Editing an antibody Fv against Pam3 gp18

The starting design was an antibody Fv directed at a cyanophage baseplate protein containing the Pam3 plug gp18 domain.

Target sequence: MQEISLSPSLSQKVYVSLGGQNCAIKLHQRSTGFYIDLYVDDAAIMQGVLCLNCIYLVRYKYLGFKGDLIFVDTKGDADPVYDEIGTRFKLYYASSDEVGR

Starting design: VH: QVQLVQSGAEVKKPGASVKVSCRASGYTNVFNPYSWVRQAPGQGLEWMGWILDFFGITDYSQKLQGRVTMTTDTSTNTVYMELRTLQSDDTAVYYCARSDNEEYDPGTFKRFDVWGQGTTVTVSS VL: DVVMTQSPLSLPVTLGQPASISCRSSQSLKDKYTYSTVNWFQQGPGQSPRRLIYKTSNRESGVPDRFSGSGSGTDFTLKISRVEAEDVGVYYCMQHTENPRTFGGGTKVEIK

Computed backbone of the complex, before any changes:
């Protein structure tokens, strides 16, 4: 598994290579929760997905992403919040073998 | 459905150690944390700590002062809790528990927890 | 550590009557972004605990709608609108905003 380095911020965009895929990840805090957009080679895989603790973010093979993403609360079982992103709430990439799809 | 099956009752002398196992059956993702909770006779619930299965990331109650270690064996879907330097007030039922999730509708999740049956540890001189 | 104080410690109730259990935290619990951090558990005689309420007000799957949770900040409440015989047992609140996670001392619900 690969940790994706993030900063505590209301909004951010990171570029990262995940399983040979050139990814852009956009994160943003709304009043209703913390949200993620995922792009591979500038094509959207998913947009406006609510981040929940320990729930895979892509979830569906038909979206064409190799592997999956997951937020993990390292201090409890709360859903991600912007002010502790990267320190308490960490984002991981799991390969296709690691997720089993 | 995930089920948690714990190892059997233990009788120990003060100063010994105990290692309780908790085996998960059923499908779950690798990131589900396990918690250990104990209950002394006639007492309430006491959180001991938790472990993130795949990473071996742990956090323990400070009351236990480095006497507790939690580990995983992913090849057997088993979590272990070891409590060292046992004292008589460590006599308790020890539970493992985990939170899990079920997708009820597309993109909509319900949370639920699963508890092991409990393991009685008796520390007597 | 966050201290959770439950009251009452003992709650004898007549069947069909409402019951209310209070839990107060020693510090304000974070809930600004729609996540409330108090769970409620029930432990029947000789049984493992089970979760009834998560995130302050959400009922666990299979929990009857006579159970409800509410609260924010430092004050949290579990209500049973009409107590049934199967509701006997000890009820615990727990904060899970930060580690160590901490339980309240418990409230024993009995049918009088």

Numbering is sequential along each chain. Binder residues are marked HC (heavy chain) or LC (light chain), and unmarked residues are the target's. All structures and effects on binding were predicted by computation, and none was measured.

At the start, HC F31 and HC F55 covered a hydrophobic patch formed by target M1, Y56, I70, V72 and Y92. HC F109 lay against I55 and R59, HC R111 and LC K55 paired with D79, and LC Y33 rested on Q29, V81 and Y82.

1. Predicted effect on affinity, HC L52->Y + HC G107->D + HC F109->W + LC Y33->F: detrimental. The mutant could not be placed reliably on the target, so its contacts were unknown. The edits enlarged the HC side chains and removed a hydroxyl from the LC ring, but none could be singled out.

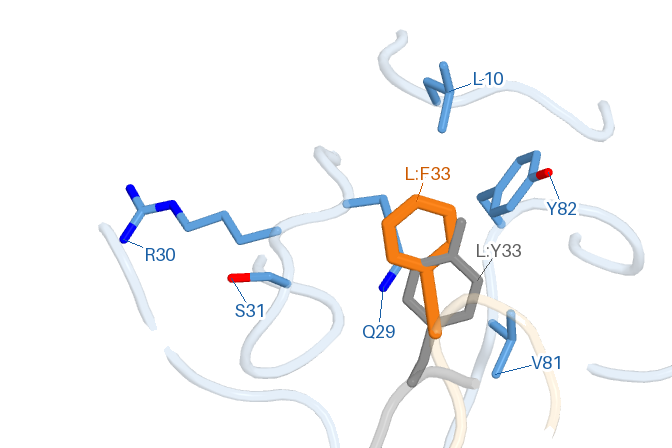
LC Y33->F near target Q29, V81 and Y82, with the old side chain gray, the new one orange and target residues blue. These views use one predicted model apiece and draw its polar contacts as dashes; the description keeps to bonds found in a majority of the models.

2. Mutation: HC S99->D | predicted binding: essentially unchanged relative to the incumbent. The serine in CDR-H3 had only grazed target D77, and the aspartate found no lasting partner. The pose shifted, loosening HC F31 from M1 and I70 while bringing HC L52 onto C54. Gains and losses may have cancelled, and the starting design stayed.

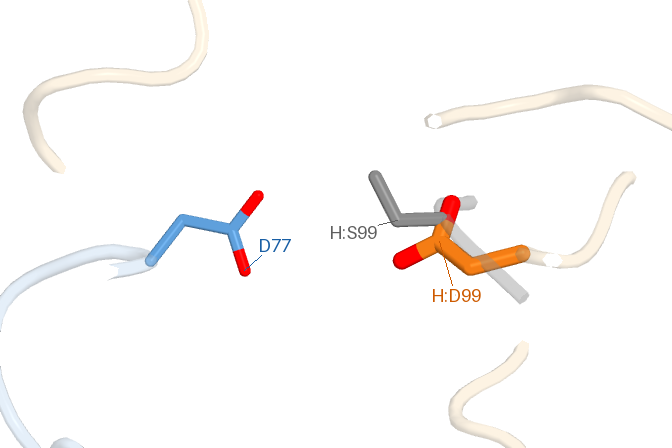
HC S99->D beside target D77.

3. The HC F55->I mutant, modelled with the target, appeared a stronger binder and became the incumbent. In CDR-H2, the phenylalanine had reached target M1 and Y92, whereas isoleucine kept only Y92. HC E103 gained a salt bridge to R59, although LC K55 lost its own to D79. A smaller hydrophobic side chain perhaps let the neighbouring loops settle better.

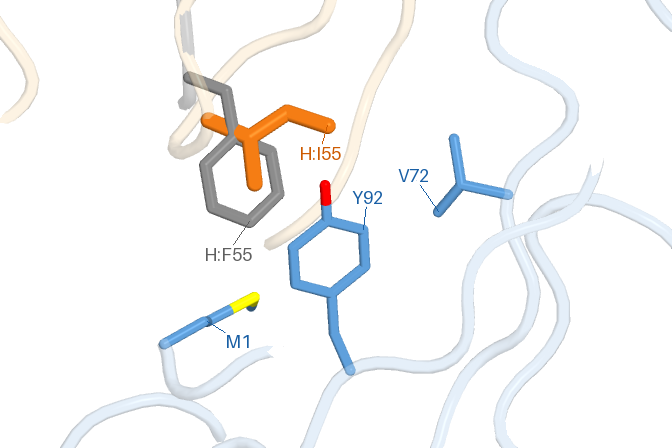
HC F55->I with target M1, V72 and Y92.

4. Predicted effect on affinity, HC N101->L: detrimental. The CDR-H3 asparagine had touched target I55 and hydrogen-bonded to the backbone of C54. Leucine preserved the I55 contact but could not make that bond, which suggested a use for the polar amide. The edit was dropped.

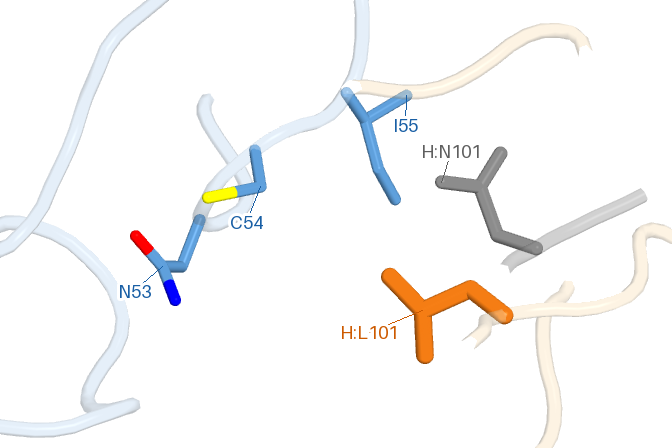
HC N101->L with target N53, C54 and I55.

5. Mutation: HC F31->V | predicted binding: improved relative to the incumbent. The CDR-H1 ring had covered target M1, I70 and V72. In a shifted pose, valine met C54, Y56 and I70, while HC F54 moved onto I70 and V72. Removing bulk plausibly made room for that neighbouring ring. The edit was carried forward with HC F55->I.

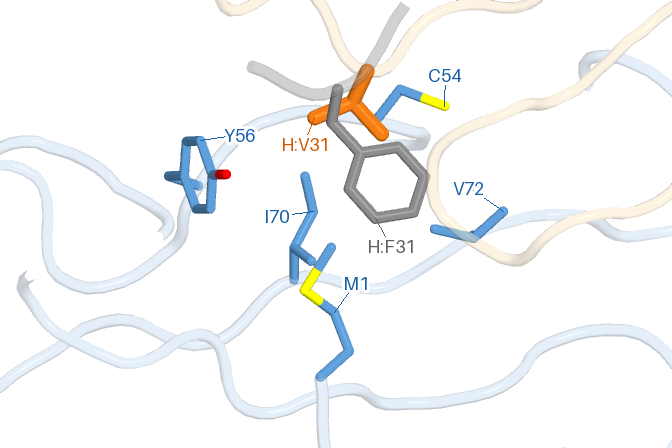
HC F31->V among target M1, C54, Y56, I70 and V72.

6. The LC T37->Q mutant, modelled with the target, appeared a weaker binder and was set aside. The CDR-L1 threonine had made no stable contact, and the longer glutamine only brushed target D77 and A78. HC I55 replaced HC F54 against V72. These changes did not clearly explain the decline.

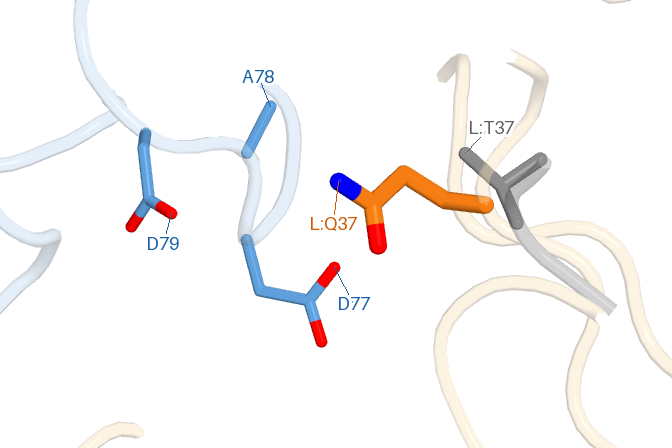
LC T37->Q near target D77, A78 and D79.

7. Predicted effect on affinity, HC N32->W: detrimental. Tryptophan turned a glancing CDR-H1 contact with target C54 into real packing. However, HC V31 left C54 and Y56, and HC F54 left I70. The large ring may have crowded its neighbours, and it was not kept.

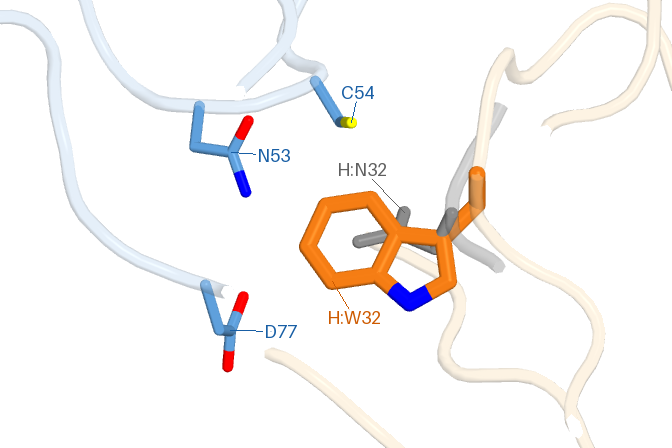
HC N32->W with target N53, C54 and D77.

8. Mutation: HC V31->M + HC I57->Q + HC G107->E + LC D31->V | predicted binding: weakened relative to the incumbent. The methionine exchanged target C54 for M1, and the glutamine added a hydrogen bond to the T74 backbone. Neither the glutamate nor the new valine engaged the target. HC E103 lost its bonds to R59 and Y60, a possible cost that could not be traced to one edit. All were dropped.

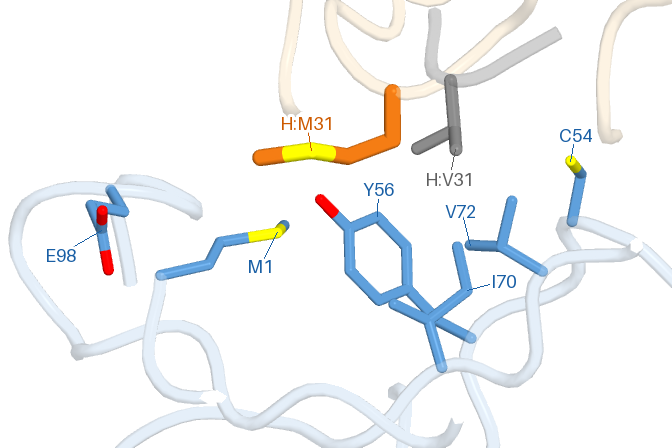
HC V31->M with target M1, C54, Y56, I70 and V72.

9. The HC N32->L + HC S99->E + LC D31->V + LC R101->N mutant, modelled with the target, appeared a much weaker binder and was discarded. The leucine met target C54, and HC V31 and HC F54 lost the same contacts as with HC N32->W. The other new residues found no partner, and the light touch of LC R101 on G76 and D77 vanished. Crowding in CDR-H1 was plausible but not isolated.

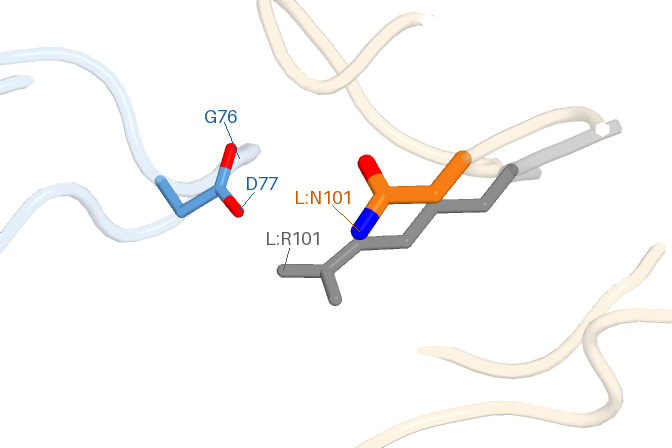
LC R101->N near target G76 and D77.

10. Predicted effect on affinity, HC F109->M: strongly detrimental. The CDR-H3 ring had spanned target I55 and R59, but methionine held only I55, and HC N101 slipped off that residue. A flat aromatic face can lie along an arginine, which a flexible chain probably could not imitate. The phenylalanine stayed.

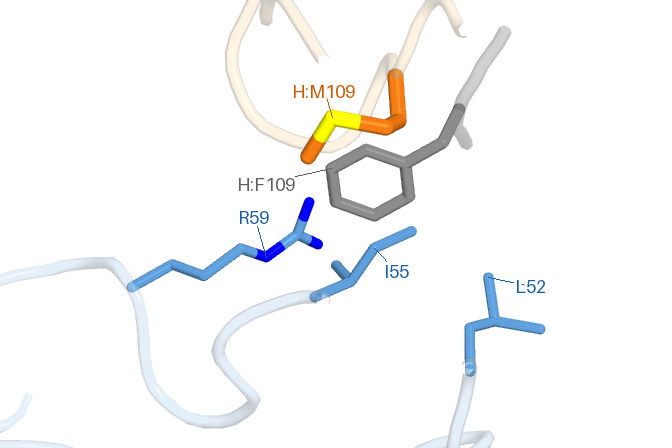
HC F109->M with target L52, I55 and R59.

11. Mutation: HC R111->L | predicted binding: weakened relative to the incumbent. In the incumbent, this CDR-H3 arginine only skimmed target D77, and leucine lost even that. The pose shifted, and the salt bridge from LC K55 to D79 broke. Positive charge near this acidic loop may have mattered more than direct contact suggested. The edit was dropped.

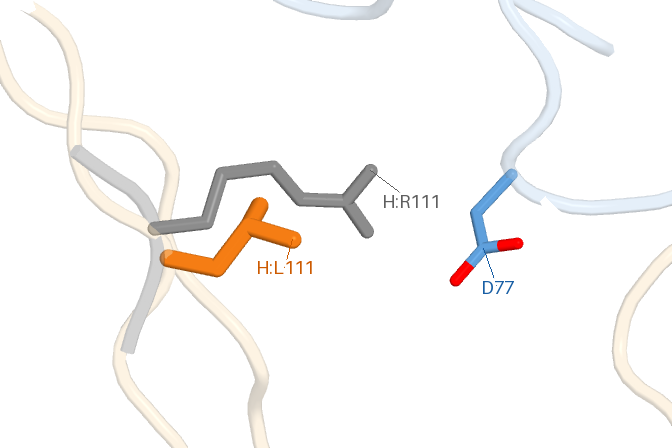
HC R111->L beside target D77.

12. The LC H96->I mutant, modelled with the target, appeared about equal as a binder. The CDR-L3 histidine had sat loosely by target G76 and D77, while isoleucine pressed against D77. Hydrophobic contact with an aspartate presumably offered little, and the incumbent stood.

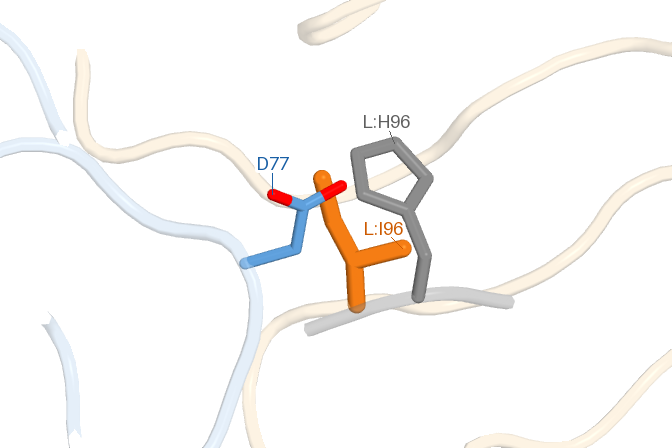
LC H96->I beside target D77.

13. Predicted effect on affinity, HC R111->P: detrimental. Proline remained marginally in touch with target D77, but the pose moved. HC F54 left I70 and V72, and HC E103 lost its hydrogen bond to Y60. Like leucine, proline removed the positive charge, and it may also have constrained the loop. The arginine stayed.

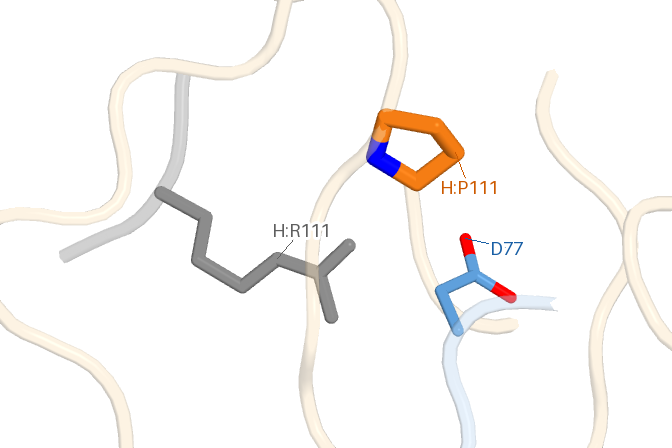
HC R111->P near target D77, with the old binder laid onto the new pose.

14. Mutation: LC Y33->Q | predicted binding: weakened relative to the incumbent. The CDR-L1 tyrosine had rested on target Q29 and Y82, whereas glutamine held nothing consistently. New bonds from HC R111 and LC R51 to D77 did not compensate. The ring's broad surface was the likely loss, and the edit was dropped.

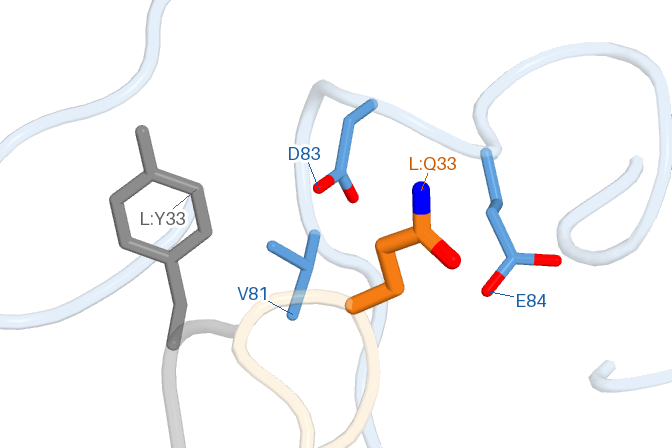
LC Y33->Q near target V81, D83 and E84, with the old binder laid onto the new pose.

15. The HC F54->V + HC S99->F + HC N101->A + LC Y33->K mutant, modelled with the target, appeared a much weaker binder and was discarded. The valine gave up most of the ring's hold on target M1, I70 and V72. The alanine lost I55, and the new phenylalanine found no partner. The lysine traded Q29 and Y82 for a salt bridge to E84, and the pose shifted. The combined loss of packing probably outweighed the new charge pairing.

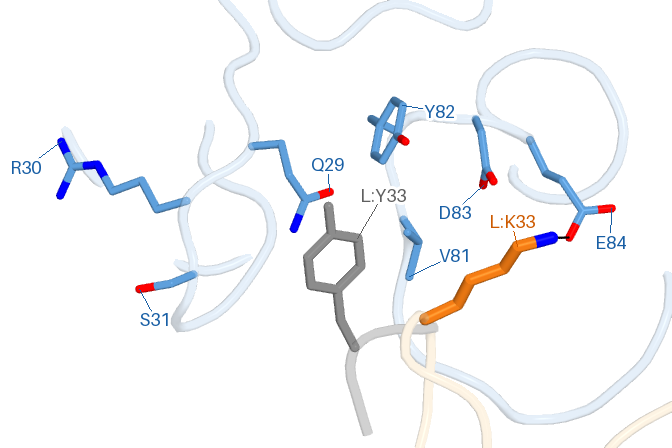
LC Y33->K with target Q29, V81, Y82, D83 and E84.

16. Predicted effect on affinity, HC N29->S + HC V30->D + LC T37->Q + LC H96->S: beneficial. HC S29 gave up a hydrogen bond to the backbone of target V99, and HC D30 just reached Y56. LC Q37 now nestled against D77 and A78, while LC S96 made a backbone-to-backbone hydrogen bond with D77. LC T37->Q alone had been unfavorable, so the smaller serine may have made room for it, but no edit could be credited separately. All were kept.

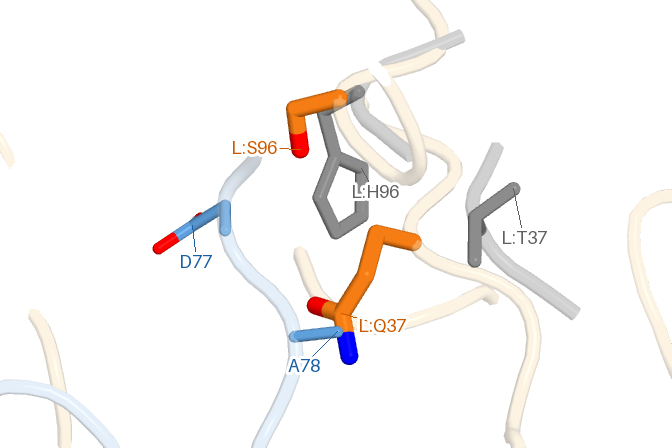
LC H96->S + LC T37->Q with target D77 and A78.

This mutant, which also carried HC F55->I and HC F31->V, was the best design. It was predicted to bind far better than the start, with a confidently modelled interface.

Final design: VH: QVQLVQSGAEVKKPGASVKVSCRASGYTSDVNPYSWVRQAPGQGLEWMGWILDFIGITDYSQKLQGRVTMTTDTSTNTVYMELRTLQSDDTAVYYCARSDNEEYDPGTFKRFDVWGQGTTVTVSS VL: DVVMTQSPLSLPVTLGQPASISCRSSQSLKDKYTYSQVNWFQQGPGQSPRRLIYKTSNRESGVPDRFSGSGSGTDFTLKISRVEAEDVGVYYCMQSTENPRTFGGGTKVEIK

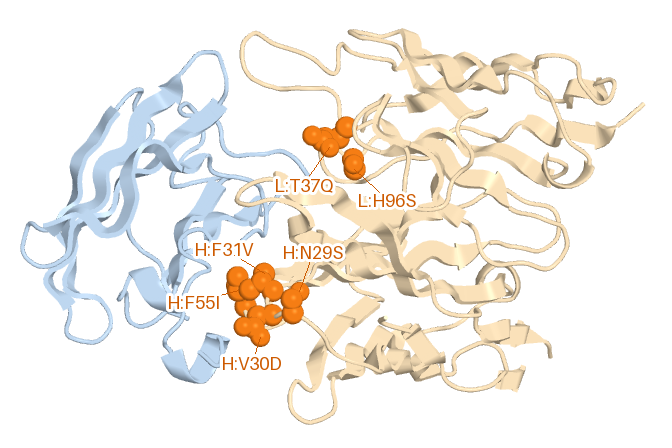
The whole final complex, with the target pale blue, the binder pale orange and side chains that differ from the start as orange spheres.

On the target's M1, I70, V72 and Y92 patch, the predictions favored compact, branched hydrophobic residues, HC V31 and HC I55, over phenylalanines. Along target I55 and R59 they favored the aromatic HC F109, supported by polar HC N101 and by HC E103 bonding to R59 and Y60. Target Q29, V81 and Y82 suited another ring, LC Y33. The acidic D77 to D79 loop suited nearby positive charge from HC R111 and LC K55, along with backbone hydrogen bonds from CDR-L3 and, in combination only, LC Q37. The predictions disfavored added bulk at HC N32, replacing HC F109 or LC Y33 with flexible chains, and removing the amide of HC N101 or the charge of HC R111.